Q: The target is a helix-turn-helix domain-containing protein from Corynebacterium, or possibly one domain of it: MTPEPLTRYYTVNDVAHILGVHPGTVRRWIHQGKMRSVKLRANGEHRISSEEVAAQLTPETPHTAA

The starting design is an 89-residue minibinder: SMARQIDRLIEEIGRKLKKGIPAKEVDREIRKILRRFRAVPITNKKEGRLLLRSAEIMANVADALKSEAQARQLLGLLGQNVARFAASQ

Backbone model:
């Protein structure tokens, strides 16, 4: 097993800023299953991995659940 | 001046997008641009810090890229963020 570095998970606000959208848009994508996320703390805030952000850069499948 | 330095960054990004860039080089190019941007005297510190943070995150995202198409889109997003910042000045 390979440990995952915590610095490779980002907040909704971070992701929204780099993609040029509002944070509500990112939250909507997560709710719709178009973007995967995890919750790393009890406060329930979403975190998005570097790999998932990179997946947004493939126009053919940017929002697929597969 | 700040405006000139930002314009040069935008032009450099545009040239890289036109010629294409291998995915493994995107990380290095983003970090180079980030060093140049940090030397610019920014009058809007909050907007400048957001741009620098987004560029650092994009550099980390570069490790997950698998194609030149992804690399081109990532560099394009950086260029868009720099241009948006310049328009806000």
């Amino acid at each position: 097993m390979t440990p995952e570095p915590l610095t490779r998970y980002y907040t909704v606000n971070d992701v929204a800023h780099i993609l040029g959208v509002h944070p509500g848009t990112v939250r909507r994508w997560i709710h719709q299953g178009k973007m995967r996320s995890v919750k790393l703390r009890a406060n329930g805030e979403h975190r998005i991995s570097s790999e998932e952000v990179a997946a947004q850069l493939t126009p053919e499948t940017p929002h697929t659940a597969a | 001046s700040m405006a000139r330095q930002i314009d040069r960054l935008i032009e450099e990004i545009g040239r890289k997008l036109k010629k294409g860039i291998p995915a493994k080089e995107v990380d290095r190019e983003i970090r180079k641009i980030l060093r140049r941007f940090r030397a610019v005297p920014i009058t809007n510190k909050k907007e400048g810090r957001l741009l620098l943070r987004s560029a650092e995150i994009m550099a980390n995202v570069a490790d997950a890229l698998k194609s030149e198409a992804q690399a081109r889109q990532l560099l394009g997003l950086l260029g868009q963020n720099v241009a948006r910042f310049a328009a806000s000045q």

Where do they meet?

A: Binder helices 3 and 4 lie against a mostly helical site. One stretch of the target supplies Tyr10, Asp14, His17, Ile18 and Leu19, and another supplies Ser50, Glu51, Val53, Ala54 and Leu57. All structures and binding effects discussed here are predicted by computation rather than measured.

Q: Call the best design so far the template, beginning with this one. How does a mutant with Q70L and Q73I, both in helix 4, compare?

A: It underperforms in silico. Binder Gln70 packs against target Leu57 and hydrogen-bonds to the backbone of Ala54. Leucine touches both residues, but its side chain cannot make that bond. Isoleucine at 73 keeps glutamine's contact with Leu57. Elsewhere, binder Arg53 and Ala64 gain some packing, while binder Leu77 loses target Leu19. The missing hydrogen bond may matter, though the mutations' effects can't be separated.

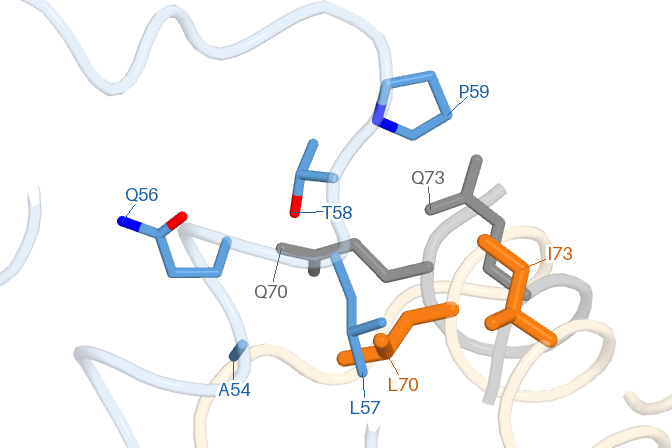
Q70L and Q73I near target Ala54 and Leu57, with old side chains gray, new ones orange and target residues blue. Each close-up shows one of several predicted models, with close polar atoms joined by dashes; the discussion ignores those that don't recur across predictions.

Q: What about Q70M with its neighbor A69K?

A: The calculation strongly disfavors the pair, and the binder can no longer be placed reliably. Binder Ala69 has no steady contact to lose, whereas methionine at 70 removes the amide that bonds to target Ala54. That loss or the added charge could be responsible.

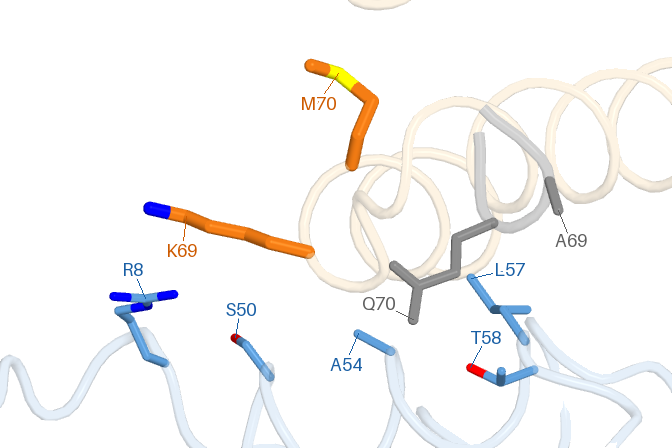
A69K and Q70M overlaid on the template's pose, near target Ala54, Leu57 and Thr58.

Q: What does L50Y do in helix 3?

A: The score is about level, so leucine stays. Tyrosine rests against target His17 just as leucine does, and its larger ring finds no additional partner.

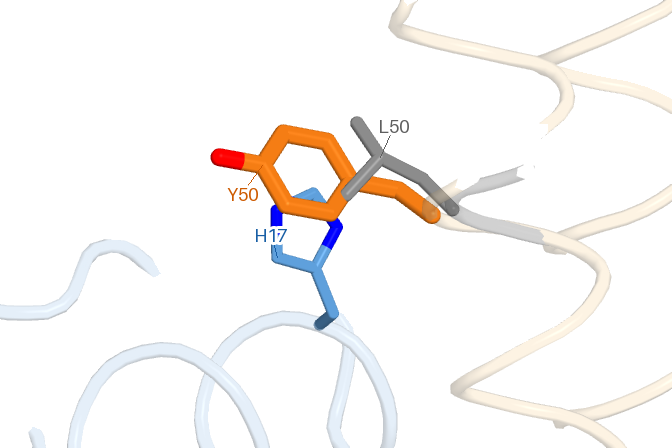
L50Y beside target His17.

Q: And S54D in helix 3, with L65Q in the following loop?

A: That mutant is far inferior by the score. In the template, binder Ser54 only grazes target His17 and Ile18, and binder Leu65 grazes target Ala54 and Leu57. The mutant has no dependable pose, so I can only infer causes: aspartate may be repelled by target Asp14, or glutamine may suit the nonpolar surface poorly.

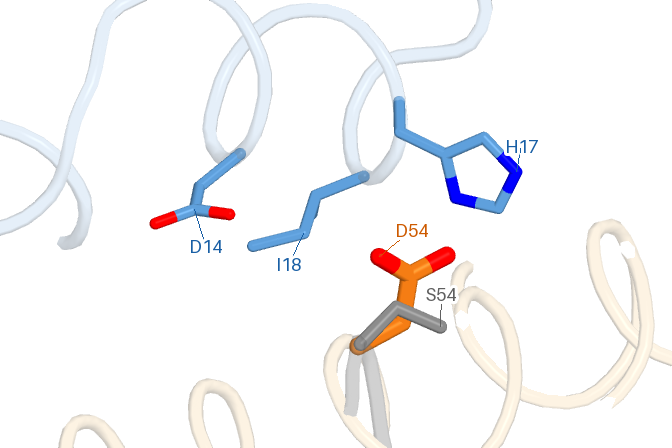
S54D with target Asp14, His17 and Ile18.

Q: How does V61L in helix 3 fare alongside Q70L?

A: The modelled interaction gets weaker. Binder Val61 fits against target Ser50, Val53 and Ala54, and the longer leucine loses Ala54. Binder Leu70 touches target Leu57 and Thr58 but lacks the backbone hydrogen bond. The bond from binder Asn60 to target Tyr10 also goes, as does packing against target Glu51 and Leu19. Such scattered losses suggest that the helices sit less well.

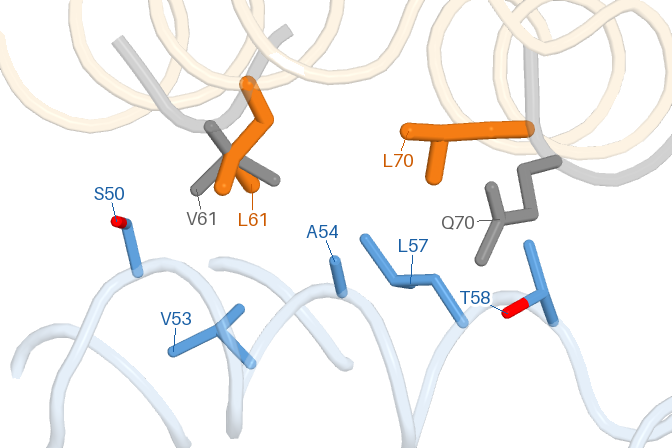
V61L and Q70L among target Ser50, Val53, Ala54 and Leu57.

Q: What about a small polar residue at 50, with L50N?

A: It makes little difference in silico, and the template stands. Asparagine only brushes target His17, where leucine packs, while binder Ala69 picks up target Pro59. Close packing at binder position 50 seems dispensable.

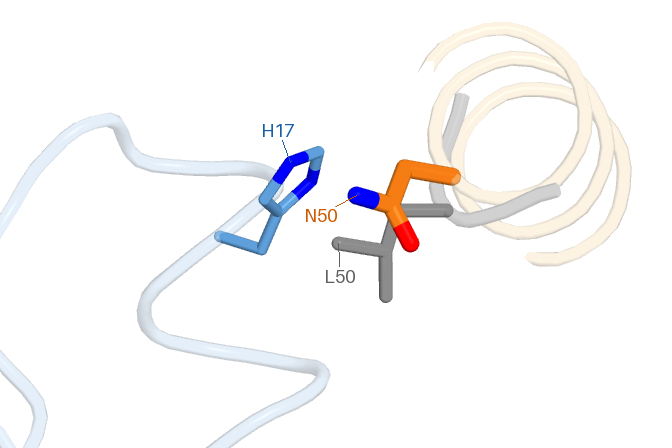
L50N next to target His17.

Q: And the same exchange in helix 4, L74N?

A: This one underperforms badly in silico. Binder Leu74 lies against target Leu57, and with asparagine no trustworthy pose emerges. Since the mutation comes alone, the effect belongs to position 74. Probably a short polar amide cannot replace leucine's hydrophobic packing, whether against the target or within the binder.

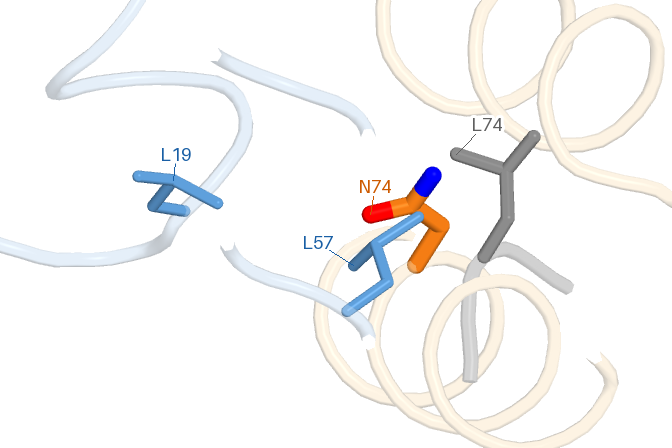
L74N superimposed on the template's pose, with target Leu19 and Leu57.

Q: What happens with A64F, at the end of helix 3?

A: The modelled interaction gets stronger, and this mutant becomes the template. Alanine reaches only target Glu51. Phenylalanine keeps that contact and extends to Ser50 and the target's loop residues Pro5, Leu6 and Thr7. The broad ring probably buries surface that a methyl group leaves uncovered.

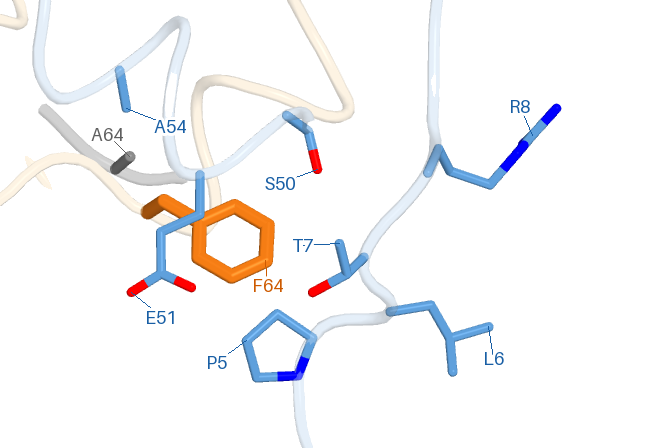
A64F with target Pro5, Leu6, Thr7, Ser50 and Glu51.

Q: With Phe64 in the binder, how do N60R in helix 3 and N81D in helix 4 do?

A: They are heavily disfavored by the calculation. Binder Asn60 hydrogen-bonds to target Tyr10, and binder Asn81 lightly touches target His17 and Ile18. Both neutral amides become charged, which could disrupt the bond or put charge against nonpolar surface. The mutant's placement is too uncertain to tell.

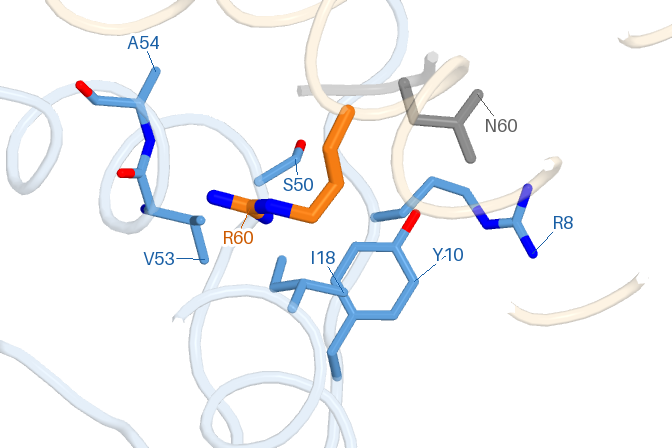
N60R overlaid on the template's pose, near target Arg8 and Tyr10.

Q: What about L65R alone, in the loop?

A: By the score it is far inferior. Leucine skims target Ala54 and Leu57, while arginine holds no steady contact. So small a lost contact hardly explains so large a drop. Leucine may also support the binder's turn between helices, or a charge may be costly there.

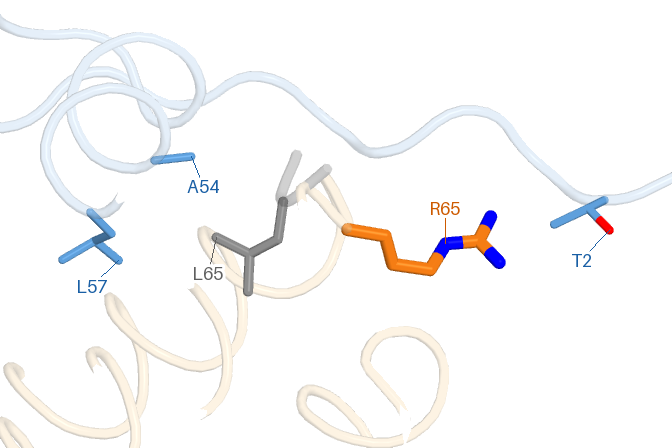
L65R with target Thr2, Ala54 and Leu57.

Q: How does N60Q do with Q73R?

A: It outperforms the template in silico, and both mutations carry forward. Glutamine at 60, one methylene longer than asparagine, keeps the hydrogen bond to target Tyr10 and also reaches Arg8. Arginine at 73 still packs against target Leu57, though it drops the bond that glutamine makes to the target's Thr58 backbone in this template. In addition, binder Ser54 bonds to target His17, and binder Ala69 meets target Pro59. The wider contact may explain the gain, but neither mutation can be credited alone.

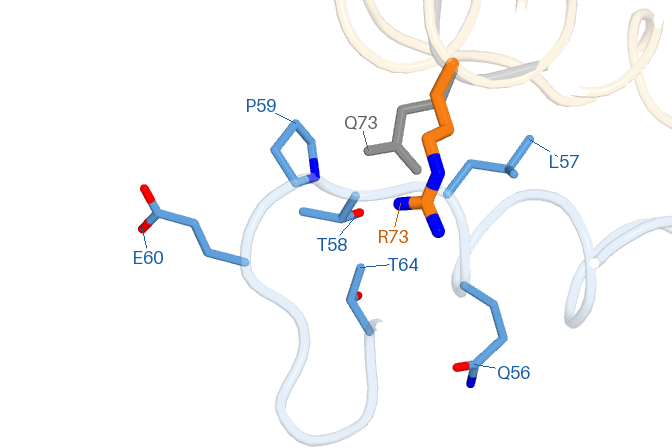
Q73R near target Leu57, Thr58, Pro59 and Thr64.

Q: What does a positive charge at 50 do, with L50R?

A: The calculation has no real preference, so leucine remains. Arginine packs against target His17 and hydrogen-bonds to it, where leucine now makes only glancing contact. An extra bond need not help, perhaps because water satisfies these groups equally well.

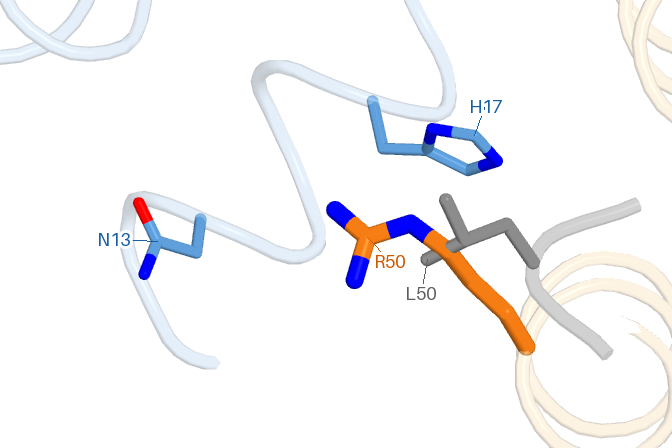
L50R with target Asn13 and His17.

Q: And L51I in helix 3, combined with L65K?

A: The modelled interaction gets much weaker, with no reliable pose. Binder Leu51 scarcely reaches target His17, while binder Leu65 now packs against target Ala54. Lysine is a plausible cause, given the result for arginine at 65, but the branching of isoleucine could also disturb the helix.

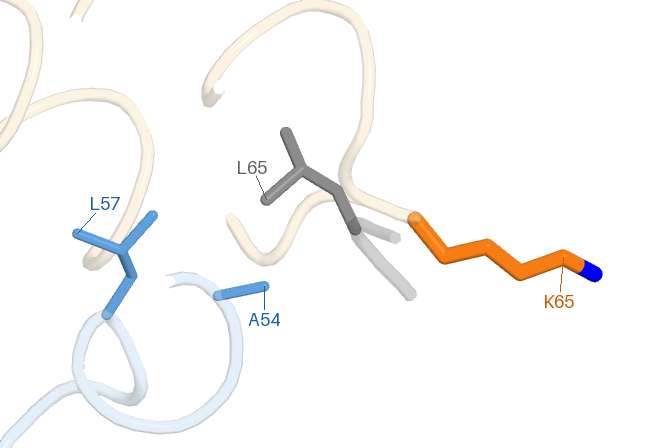
L65K placed on the template's pose, beside target Ala54 and Leu57.

Q: What comes of D7E in helix 1 and G76K in helix 4?

A: The pair is favored by the calculation and joins the template. Neither position has a steady target contact before or after, and the only addition is binder Gln70 packing against target Thr58. The contacts don't really explain the result. Replacing a flexible glycine might steady helix 4, but that is conjecture.

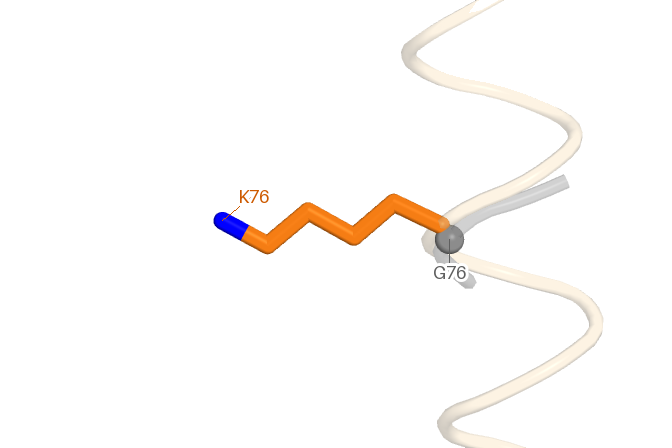
G76K, with no target residue near enough to draw.

Q: How about F64N with R73W?

A: That mutant is inferior by the score. Asparagine at 64 stays against target Ser50 and Glu51, even bonding to Ser50, but gives up Pro5 and Leu6. Binder Asp63 loses target Pro5 too. Tryptophan at 73 retains target Leu57 but lacks the bond that arginine now makes to the target's Thr64 backbone. These losses appear to outweigh the gains, which include binder Leu77 touching target Ile18.

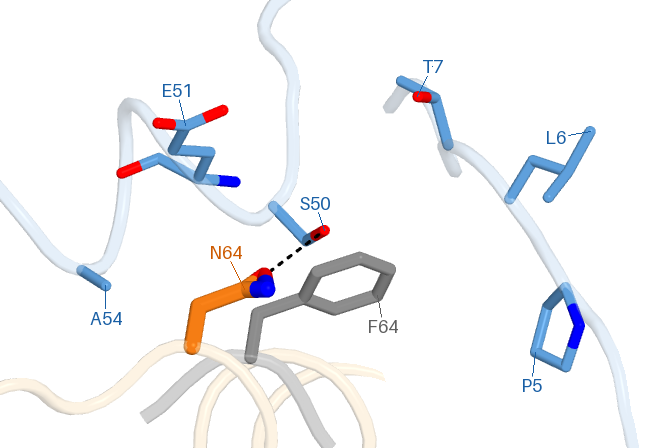
F64N with target Pro5, Leu6, Ser50 and Glu51.

Q: What is the result for M58D, in helix 3, with Q70F?

A: It underperforms severely in silico, and no convincing arrangement is predicted. Binder Met58 normally covers target Ile18, where aspartate would put a charge against hydrocarbon. Phenylalanine at 70 cannot supply the hydrogen bond to target Ala54. Either could account for the drop.

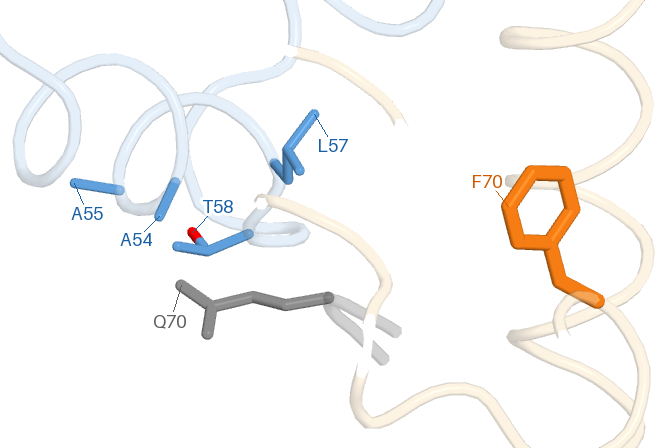
Q70F overlaid on the template's pose, near target Ala54, Leu57 and Thr58.

Q: And R53E in helix 3, with R73H?

A: The calculation disfavors them by a wide margin. Binder Arg53 forms a salt bridge with target Asp14, whereas glutamate, sharing that aspartate's charge, has no lasting contact. Histidine at 73 keeps target Leu57 but not the Thr64 bond. Binder Leu50 and Ser54 also lose target His17, and binder Gln70 loses target Thr58. Charge reversal probably contributes, although it isn't isolated.

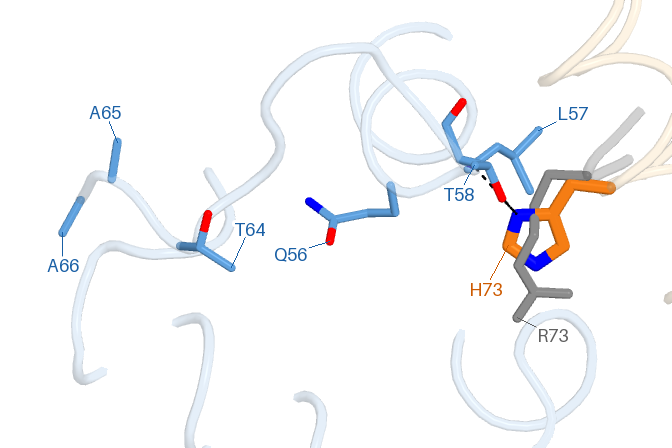
R73H with target Leu57, Thr58 and Thr64.

Q: What if R73H comes with I57L, in helix 3, instead?

A: Again the modelled interaction gets far weaker. Binder Ile57 spans target Tyr10, Asp14 and Ile18, and leucine, the same size but differently branched, misses Asp14. Binder His73 touches target Leu57 and bonds to its backbone instead of Thr64's. Binder Phe64 also loses target Leu6, and binder Arg84 loses a bond to the backbone of target His17. Because both mutants share R73H, I can't pin either drop on its partner mutation.

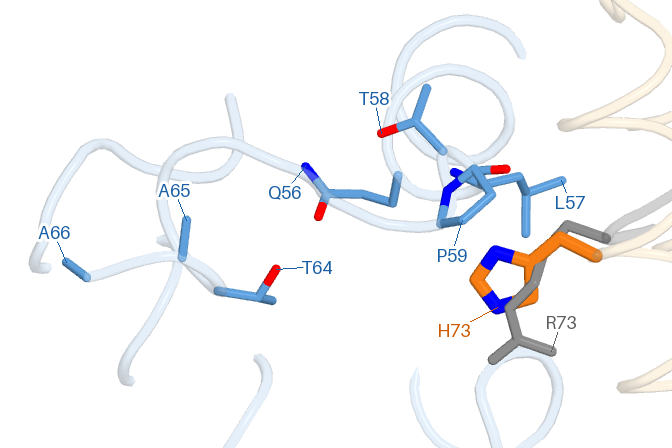
R73H near target Leu57, Pro59 and Thr64.

Q: How do F64L and R73E fare together?

A: They are greatly inferior by the score. The binder shifts, and neither new side chain keeps a steady contact. Gone are the ring's packing against target Pro5, Leu6, Ser50 and Glu51, and the arginine's contacts with target Leu57 and Thr64. Binder Gln70 loses its packing and binder Arg84 its backbone bond. Leucine may be too small, or glutamate unsuitable, or both.

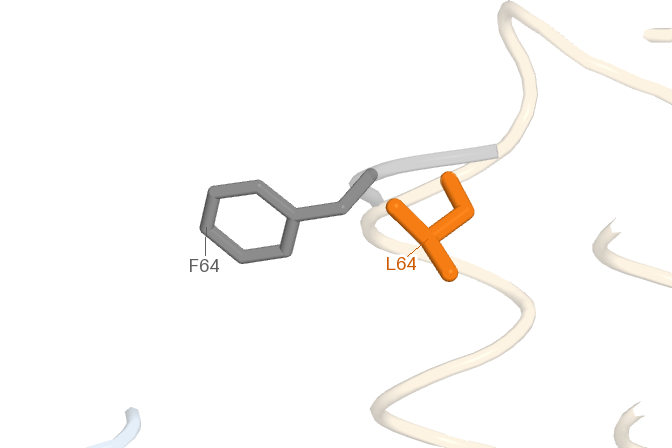
F64L with the old binder superimposed on the new pose, and no target residue close enough to draw.

Q: Which design comes out best overall?

A: The one carrying D7E, N60Q, A64F, Q73R and G76K. It is far superior to the start by the score, and its interface is confidently predicted.

Its sequence is: SMARQIERLIEEIGRKLKKGIPAKEVDREIRKILRRFRAVPITNKKEGRLLLRSAEIMAQVADFLKSEAQARRLLKLLGQNVARFAASQ

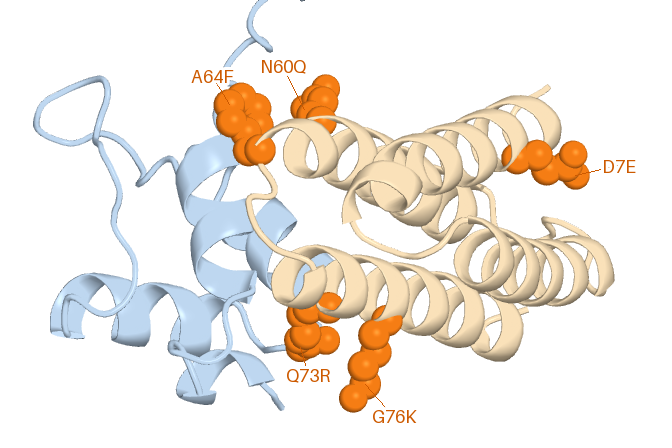
The final complex, with the target pale blue, the binder pale orange and side chains that differ from the start as orange spheres.

Q: So what does this target want from a binder?

A: The predictions favor a nonpolar center, with binder Ile57 and Met58 on target Ile18, binder Val61 on target Val53 and Ala54, and binder Leu65, Leu74 and Leu77 on target Ala54, Leu57 and Leu19, respectively. They also favor a large aromatic residue at 64 that reaches the target's Pro5 and Leu6. Single mutations give the clearest support for binder Phe64, Leu65 and Leu74.

Around that center, the preferred design uses polar side chains with specific partners: arginine at 53 for target Asp14, glutamine at 60 for target Tyr10, and serine at 54 for target His17. Binder Gln70, Arg73, Asn81 and Arg84 bond to the target's backbone. The evidence here is less direct, coming from paired mutations or contacts alone, though every mutant that replaces Gln70 underperforms in silico. Binder position 50 accepts varied side chains without gain.

The predictions argue against asparagine at 74 and polar or charged residues at 65. More tentatively, they disfavor acidic residues at 53, 54, 58, 73 or 81, and a smaller side chain in place of the ring at 64.